Biochemist: A tyrosine stands out at this site, beside an aspartate and near a patch of aliphatic side chains. It belongs to our target, an acyl carrier protein from Streptomyces bohaiensis.

The target sequence is MNDQHAAATAGPSEDERAVQDWVLERLAAHLEVPVEQLPEDAVFTEVGLSSIRAVELVTEIEEQYDLELSPVLLYDHPSVLEVARRVTEARRGVAAGADG

The starting design, a 77-residue minibinder, is SNATPEDIREEEEIRAELRPERAKASKLFNELAATMRKGKGKKELAREEELEALIDAQIAKAARIRRRLNRVLDRMQ

Here is the predicted structure of the unmutated complex.
């Protein structure tokens, strides 16, 4: 049981942090602000990301990581960290075949 | 884990409430993406603006439901 407790309380893994940083850079570009002005775990609607820009951002994530993601990714995962965790999970195949 | 049977049932009920709202949001986002691919005609730009407003309303509704869900999940940790 020790491994599950450690995973549940840990901060982002190195892989998750790399995705988080990349998504923050892209988010900053869409918002036309320096990335340093964004919280590490920015909430997309709170930082002013429009729905059109959100669709564009999802497309960029799919292309960057060679994934098939739903257009509702940012609705299901409304913060940068949540998206980073979902993308990392998708890259590892943990959700093996469950998604349509 | 602090999950009681009541917490598990409440979590399931809230997720059931969120599921149809997600379905509505999915249709709106898919239509927005499709409209964006059609180009920049007057009709398309007007529809995009309308879809953004509908999506904003869905995001606000989901945020209220998710706050309730998060309170239950926090109790279950």
């Amino acid at each position: 049981m020790n491994d599950q407790h450690a995973a549940a309380t840990a901060g982002p893994s190195e892989d998750e942090r790399a995705v988080q940083d990349w998504v923050l850079e892209r988010l900053a570009a869409h918002l036309e602000v320096p990335v340093e002005q964004l919280p590490e775990d920015a909430v997309f609607t709170e930082v002013g990301l429009s729905s059109i820009r959100a669709v564009e951002l999802v497309t960029e994530i799919e292309e960057q990581y060679d994934l098939e993601l739903s257009p509702v990714l940012l609705y299901d995962h409304p913060s940068v960290l949540e998206v980073a965790r979902r993308v990392t999970e998708a890259r590892r195949g943990v959700a093996a075949g469950a998604d349509g | 884990s602090n999950a009681t049977p009541e917490d598990i049932r409440e979590e399931e009920e809230i997720r059931a409430e969120l599921r149809p709202e997600r379905a509505k949001a999915s249709k709106l986002f898919n239509e927005l993406a499709a409209t964006m691919r059609k180009g920049k005609g007057k009709k398309e730009l007007a529809r995009e603006e309308e879809l953004e407003a509908l999506i904003d309303a869905q995001i606000a509704k989901a945020a209220r439901i998710r706050r309730r869900l998060n309170r239950v999940l926090d109790r279950m940790q």

Structural biologist: That is the target's Y75, and the binder meets the site with two helices. All the structures and outcomes here are computed, with each mutation's effect inferred from how a prediction rates the interface, and none is measured.

Biochemist: Every mutation is in the binder, and each variant is compared with the running best. In helix 2, I55 packs against the target's S51. Would I55M help or hurt?

Structural biologist: Hurt, by prediction. Methionine still meets S51, but the binder's E52 loses its backbone hydrogen bond to the target's I52, and other contacts shift. A flexible chain may brace this spot less well than a branched one.

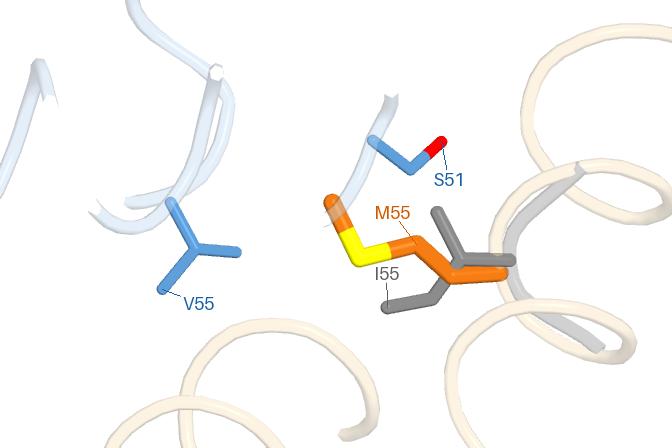
I55M near target S51 and V55, with the old binder laid onto the new pose, the old side chain gray, the new one orange and target residues blue. Dashes in these pictures mark polar contacts in a single prediction; only those that persist from model to model count as bonds in the text.

Biochemist: R22, in helix 1, lies against the target's Y75 and D76 and forms a salt bridge with D76. What would you expect R22Q to do to binding?

Structural biologist: Probably weaken it. Glutamine keeps a hydrogen bond to D76 but gives up the charge pairing and the packing on Y75, both likely contributors.

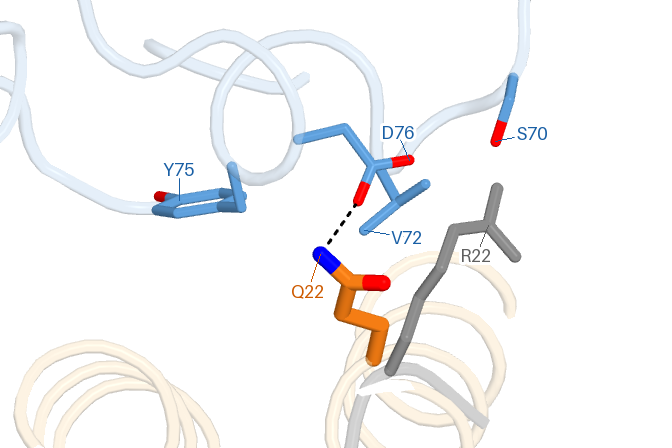
R22Q with target S70, V72, Y75 and D76.

Biochemist: M36, in helix 1, rests on the target's I52 and V55. Suppose we introduce M36R. What happens?

Structural biologist: Predicted binding drops sharply, and the binder has no reliable placement. Those aliphatic side chains presumably offer a charged group little in return for shedding water.

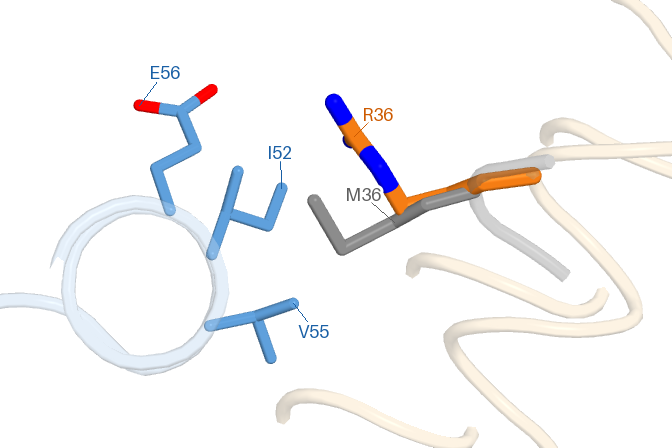
M36R with target I52, V55 and E56.

Biochemist: True or false: M36N, replacing that same methionine, strengthens binding.

Structural biologist: False; modelled binding gets weaker. Asparagine reaches the target's I52 but not V55. With the arginine result, that suggests the position needs both length and nonpolar character.

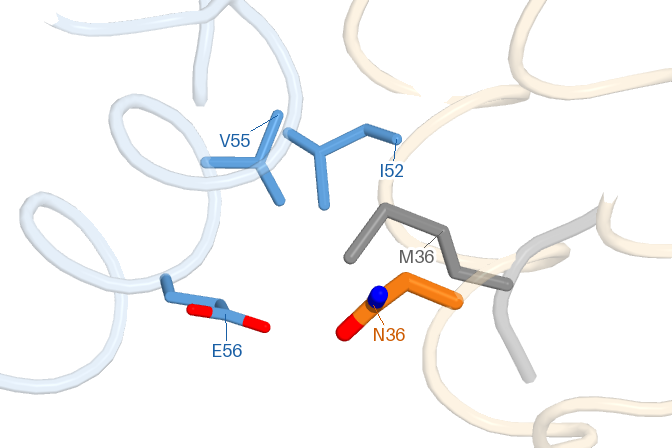
M36N with target I52, V55 and E56.

Biochemist: F29, in helix 1, packs against the target's V55, P71, V72 and Y75. Does F29Y help or hurt?

Structural biologist: It is predicted to help, and becomes the running best. The ring stays on V55, V72 and Y75, though it lets go of P71. No new hydrogen bond appears, so the contacts leave the gain unexplained.

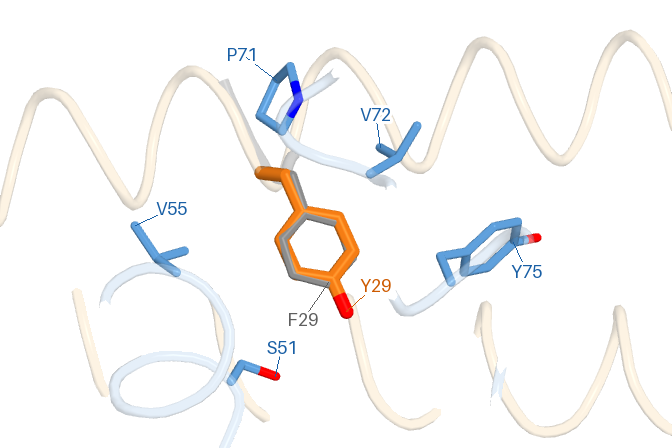
F29Y with target S51, V55, P71, V72 and Y75.

Biochemist: A33, in helix 1, grazes the target's V55, while R66, in helix 2, hydrogen-bonds to the backbone of its Y75. What do you expect from A33L with R66M?

Structural biologist: Much weaker binding, as computed. Leucine settles against V55, but methionine finds no lasting contact. Crowding at 33 or the lost hydrogen bond could be responsible; the pair doesn't separate them.

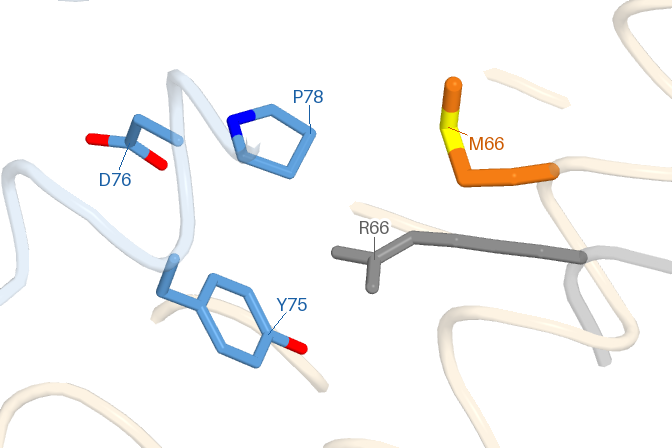
R66M with target Y75, D76 and P78.

Biochemist: E48, in helix 2, leans on the target's I52. What happens with E48D?

Structural biologist: Binding is expected to decrease. Aspartate keeps the charge but only brushes I52, so the missing methylene may have supplied useful packing in this pose.

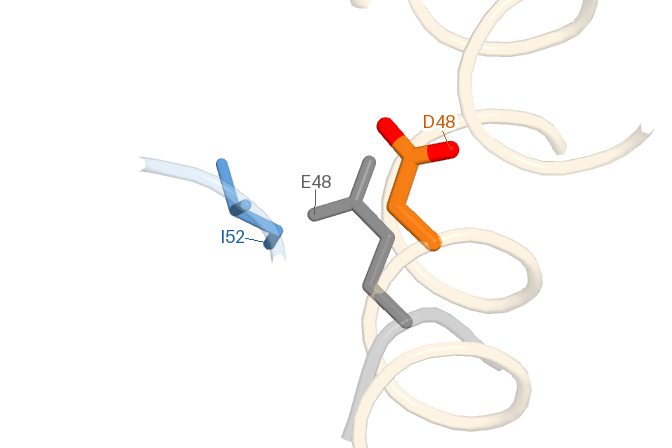
E48D with target I52.

Biochemist: R22 still pairs with the target's D76 and lies on Y75, and N30, in helix 1, skims its P71. True or false: R22H with N30V strengthens binding.

Structural biologist: False; predicted binding is far weaker. Histidine packs against the target's V72, Y75 and D76, and valine against P71, but the salt bridge is gone. That loss would fit the R22Q result, though valine may share the blame.

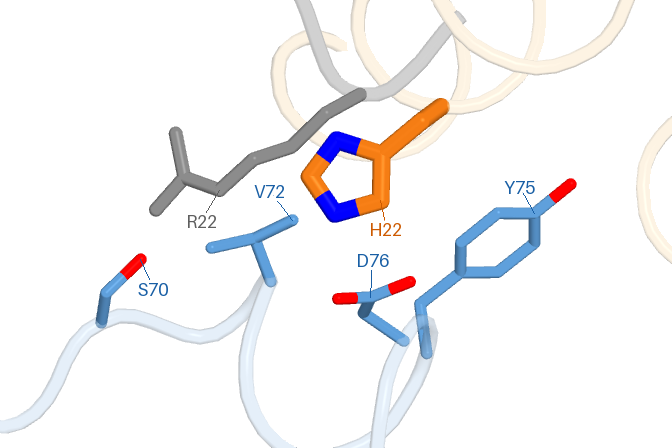
R22H with target S70, V72, Y75 and D76.

Biochemist: E52, in helix 2, packs on the target's I52 and hydrogen-bonds to its backbone. Would E52L help or hurt?

Structural biologist: Hurt badly, in the prediction, which no longer settles on a trustworthy pose. Backbone amides at the start of a helix, as here on the target, often need an acceptor, and leucine offers none.

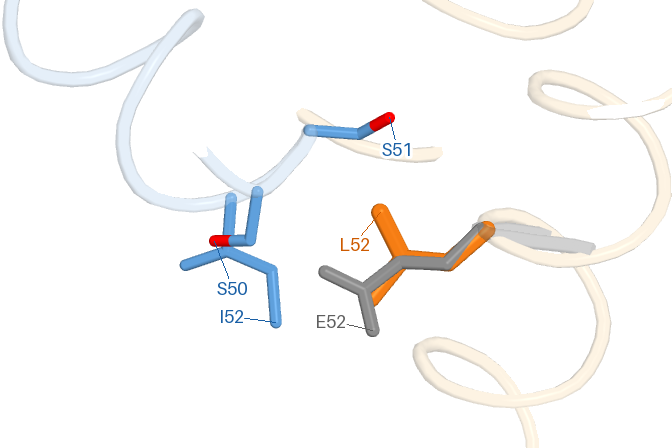
E52L laid onto the earlier design's pose, with target S50, S51 and I52.

Biochemist: A25, in helix 1, sits against the target's Y75, and E52 still holds that backbone bond. What would A25V with E52D do?

Structural biologist: Probably strengthen binding, and this becomes the running best. Valine stays on Y75, while aspartate packs on the target's I52 and bonds to the backbone of S51. The binder's Y29 trades Y75 for S51, and its A33 meets the target's P71. Fuller packing at 25 or a better-placed carboxylate could explain the gain, but neither is isolated.

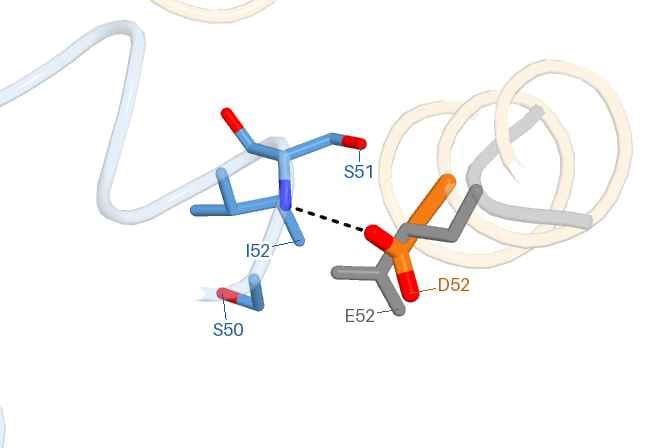
E52D with target S50, S51 and I52.

Biochemist: So D52 now holds the target's S51 backbone and touches I52. If we introduce D52F, what happens?

Structural biologist: Computed binding falls steeply, with no dependable pose. As with leucine, a hydrophobic side chain seems unable to replace the hydrogen bond acceptor.

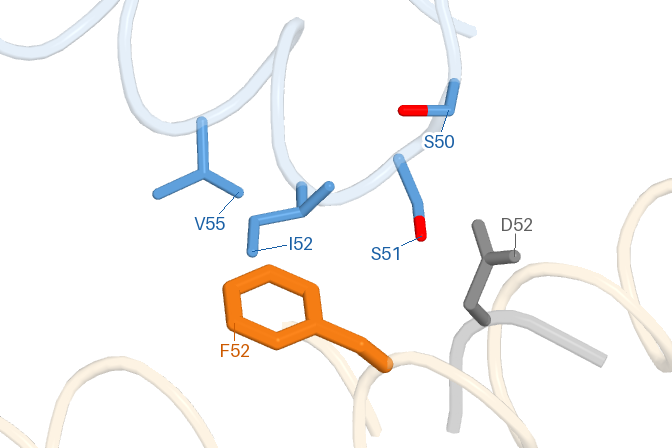
D52F with target S50, S51, I52 and V55.

Biochemist: L32, in helix 1, nestles against the target's S51, I52 and V55. True or false: L32R together with D52F strengthens binding.

Structural biologist: False; it is predicted to be far weaker, and the placement is again uncertain. Arginine looks ill suited to that largely nonpolar patch, but D52F does this alone, so we learn little about L32R.

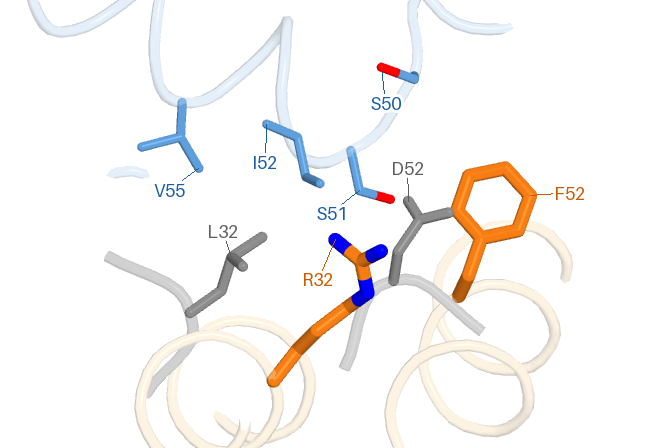
D52F and L32R with target S50, S51, I52 and V55.

Biochemist: Y29 now spans the target's S51, V55, P71 and V72. Does Y29L help or hurt?

Structural biologist: It hurts the modelled interaction. Leucine touches the target's V72 and Y75 but leaves S51, V55 and P71. A broad ring probably bridges the two sides of the site better.

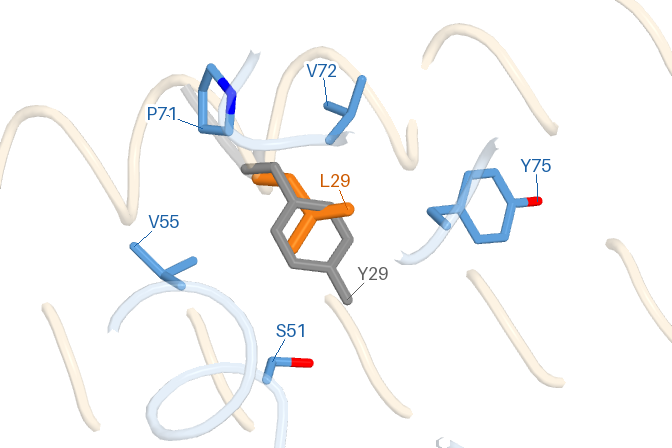
Y29L with target S51, V55, P71, V72 and Y75.

Biochemist: R22 keeps its salt bridge to the target's D76 and its contact with Y75, while S26, in helix 1, hardly reaches the target's V72. What do you expect of R22V with S26M?

Structural biologist: A large loss of predicted binding, without a convincing pose. Valine cannot pair with D76, which fits the other replacements of R22, although methionine might also crowd the interface.

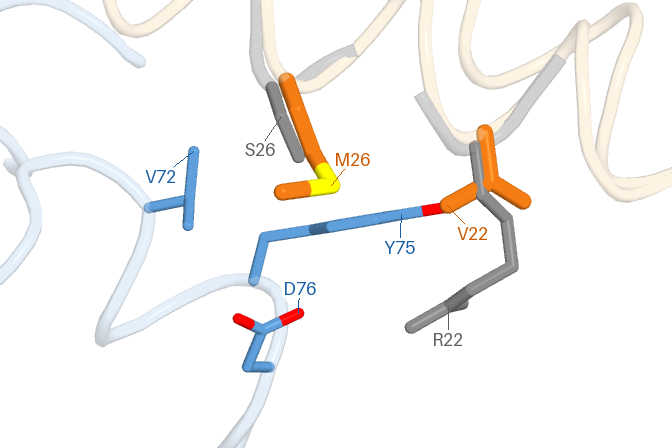
R22V and S26M laid onto the earlier design's pose, with target V72, Y75 and D76.

Biochemist: With Y29 across the target's S51, V55, P71 and V72, and D52 bonded to the S51 backbone, what happens if we introduce Y29F and D52Y?

Structural biologist: Binding is computed to decrease greatly, and the pose is unresolved. Phenylalanine at 29 gave a defined interface in the starting design, so I suspect mainly the bulky ring replacing the carboxylate at 52.

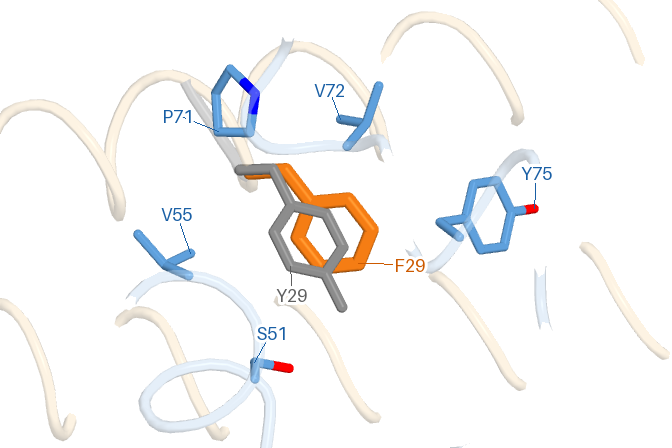
Y29F laid onto the earlier design's pose, with target S51, V55, P71, V72 and Y75.

Biochemist: N30 only grazes the target's P71, and R66 by now has no stable contact with the target. True or false: N30H with R66E strengthens binding.

Structural biologist: True, predicted binding improves, making this the running best. Histidine packs on P71, and the binder's Y29 regains the target's Y75. Rings often stack well on proline, which may be the reason. Glutamate makes no lasting contact, but I can't exclude an effect of the charge reversal.

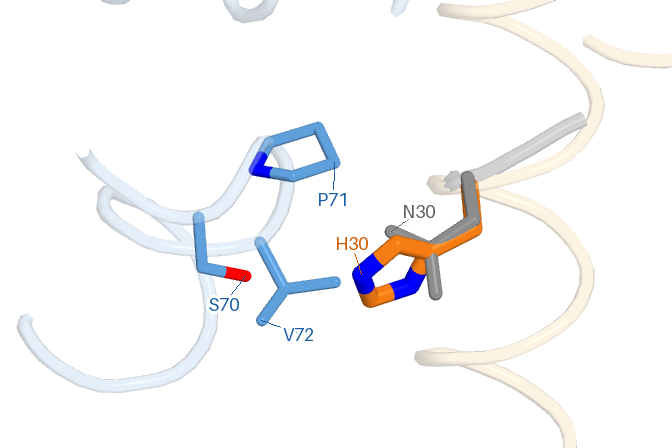
N30H with target S70, P71 and V72.

Biochemist: V25 rests on the target's Y75, and S26 just brushes its V72. Would V25A with S26G help or hurt?

Structural biologist: Hurt considerably, by prediction. Alanine and glycine keep those same contacts, so the contacts alone don't account for it. Alanine may cover Y75 less fully, and glycine may loosen the helix.

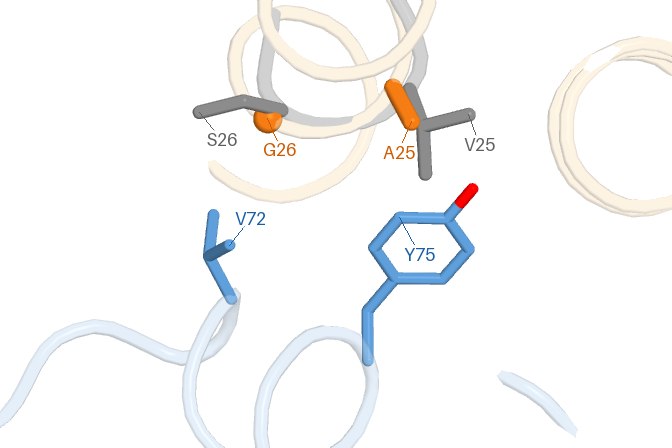
V25A and S26G with target V72 and Y75.

Biochemist: What would you expect from V25A with H30N, given that V25 lies on the target's Y75 and H30 on its P71?

Structural biologist: Probably much weaker binding. Alanine still meets Y75, and the binder's R22 gains a hydrogen bond to that residue's backbone, but asparagine only skims the target's P71 and V72. Both variants containing V25A fare poorly, which hints that valine matters without isolating it.

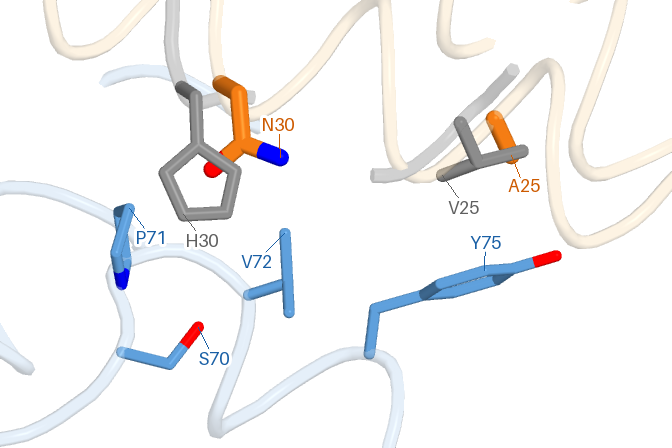
H30N and V25A with target S70, P71, V72 and Y75.

Biochemist: E48 at this stage makes only glancing contact with the target's I52. What happens with E48N?

Structural biologist: Predicted binding stays about level, and the running best stands. Asparagine touches I52 just as lightly. Shortening this residue hurt when it packed there, but now it seems to have little to lose.

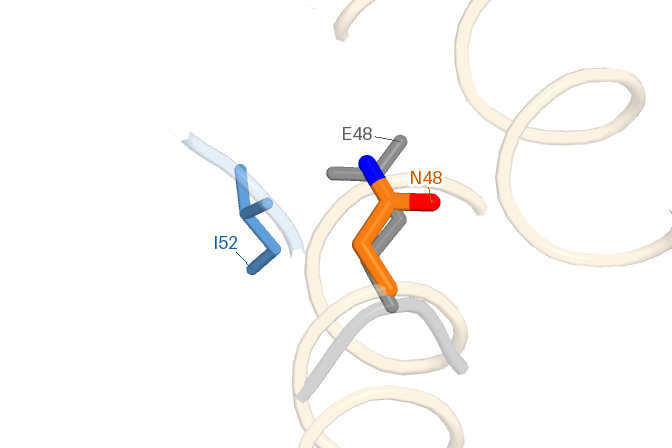
E48N with target I52.

Biochemist: Which design comes out best overall?

Structural biologist: The one carrying A25V, F29Y, N30H, E52D and R66E. It is predicted to bind far better than the start, with a confidently modelled interface.

Its sequence is SNATPEDIREEEEIRAELRPERAKVSKLYHELAATMRKGKGKKELAREEELDALIDAQIAKAARIERRLNRVLDRMQ

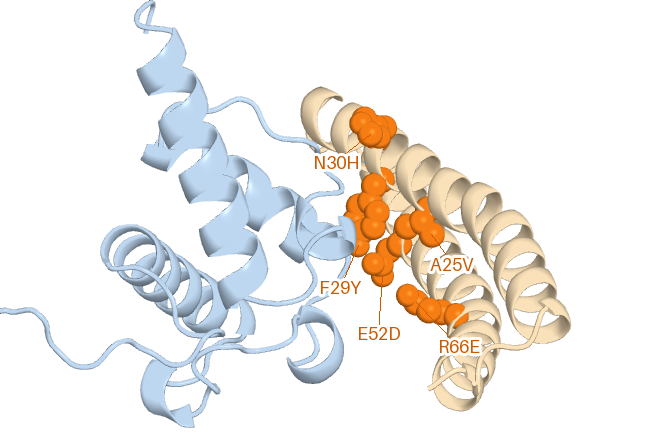
The whole final complex, with the target pale blue, the binder pale orange and side chains that differ from the start as orange spheres.

Biochemist: So what does this target want from a binder?

Structural biologist: The predictions favor nonpolar and aromatic packing between two polar anchors. One anchor is arginine at binder position 22, paired with the target's D76 and lying on Y75. The other is a carboxylate at 52, aspartate in the best design, hydrogen-bonded to the target's backbone at S51.

Between them, they favor tyrosine at 29, spanning the target's S51, V55, P71, V72 and Y75, and a long nonpolar residue at 36, methionine here, over I52 and V55. The binder's L32, I55 and I59 fill out the packing. Valine at 25 against Y75 and histidine at 30 against P71 belong to the best combination, though their separate contributions are uncertain.

They disfavor hydrophobic or aromatic residues at 52, removing the arginine at 22, arginine or a short polar residue at 36, leucine in place of the ring at 29, and methionine at 55. Extra packing does not appear to compensate for losing either anchor.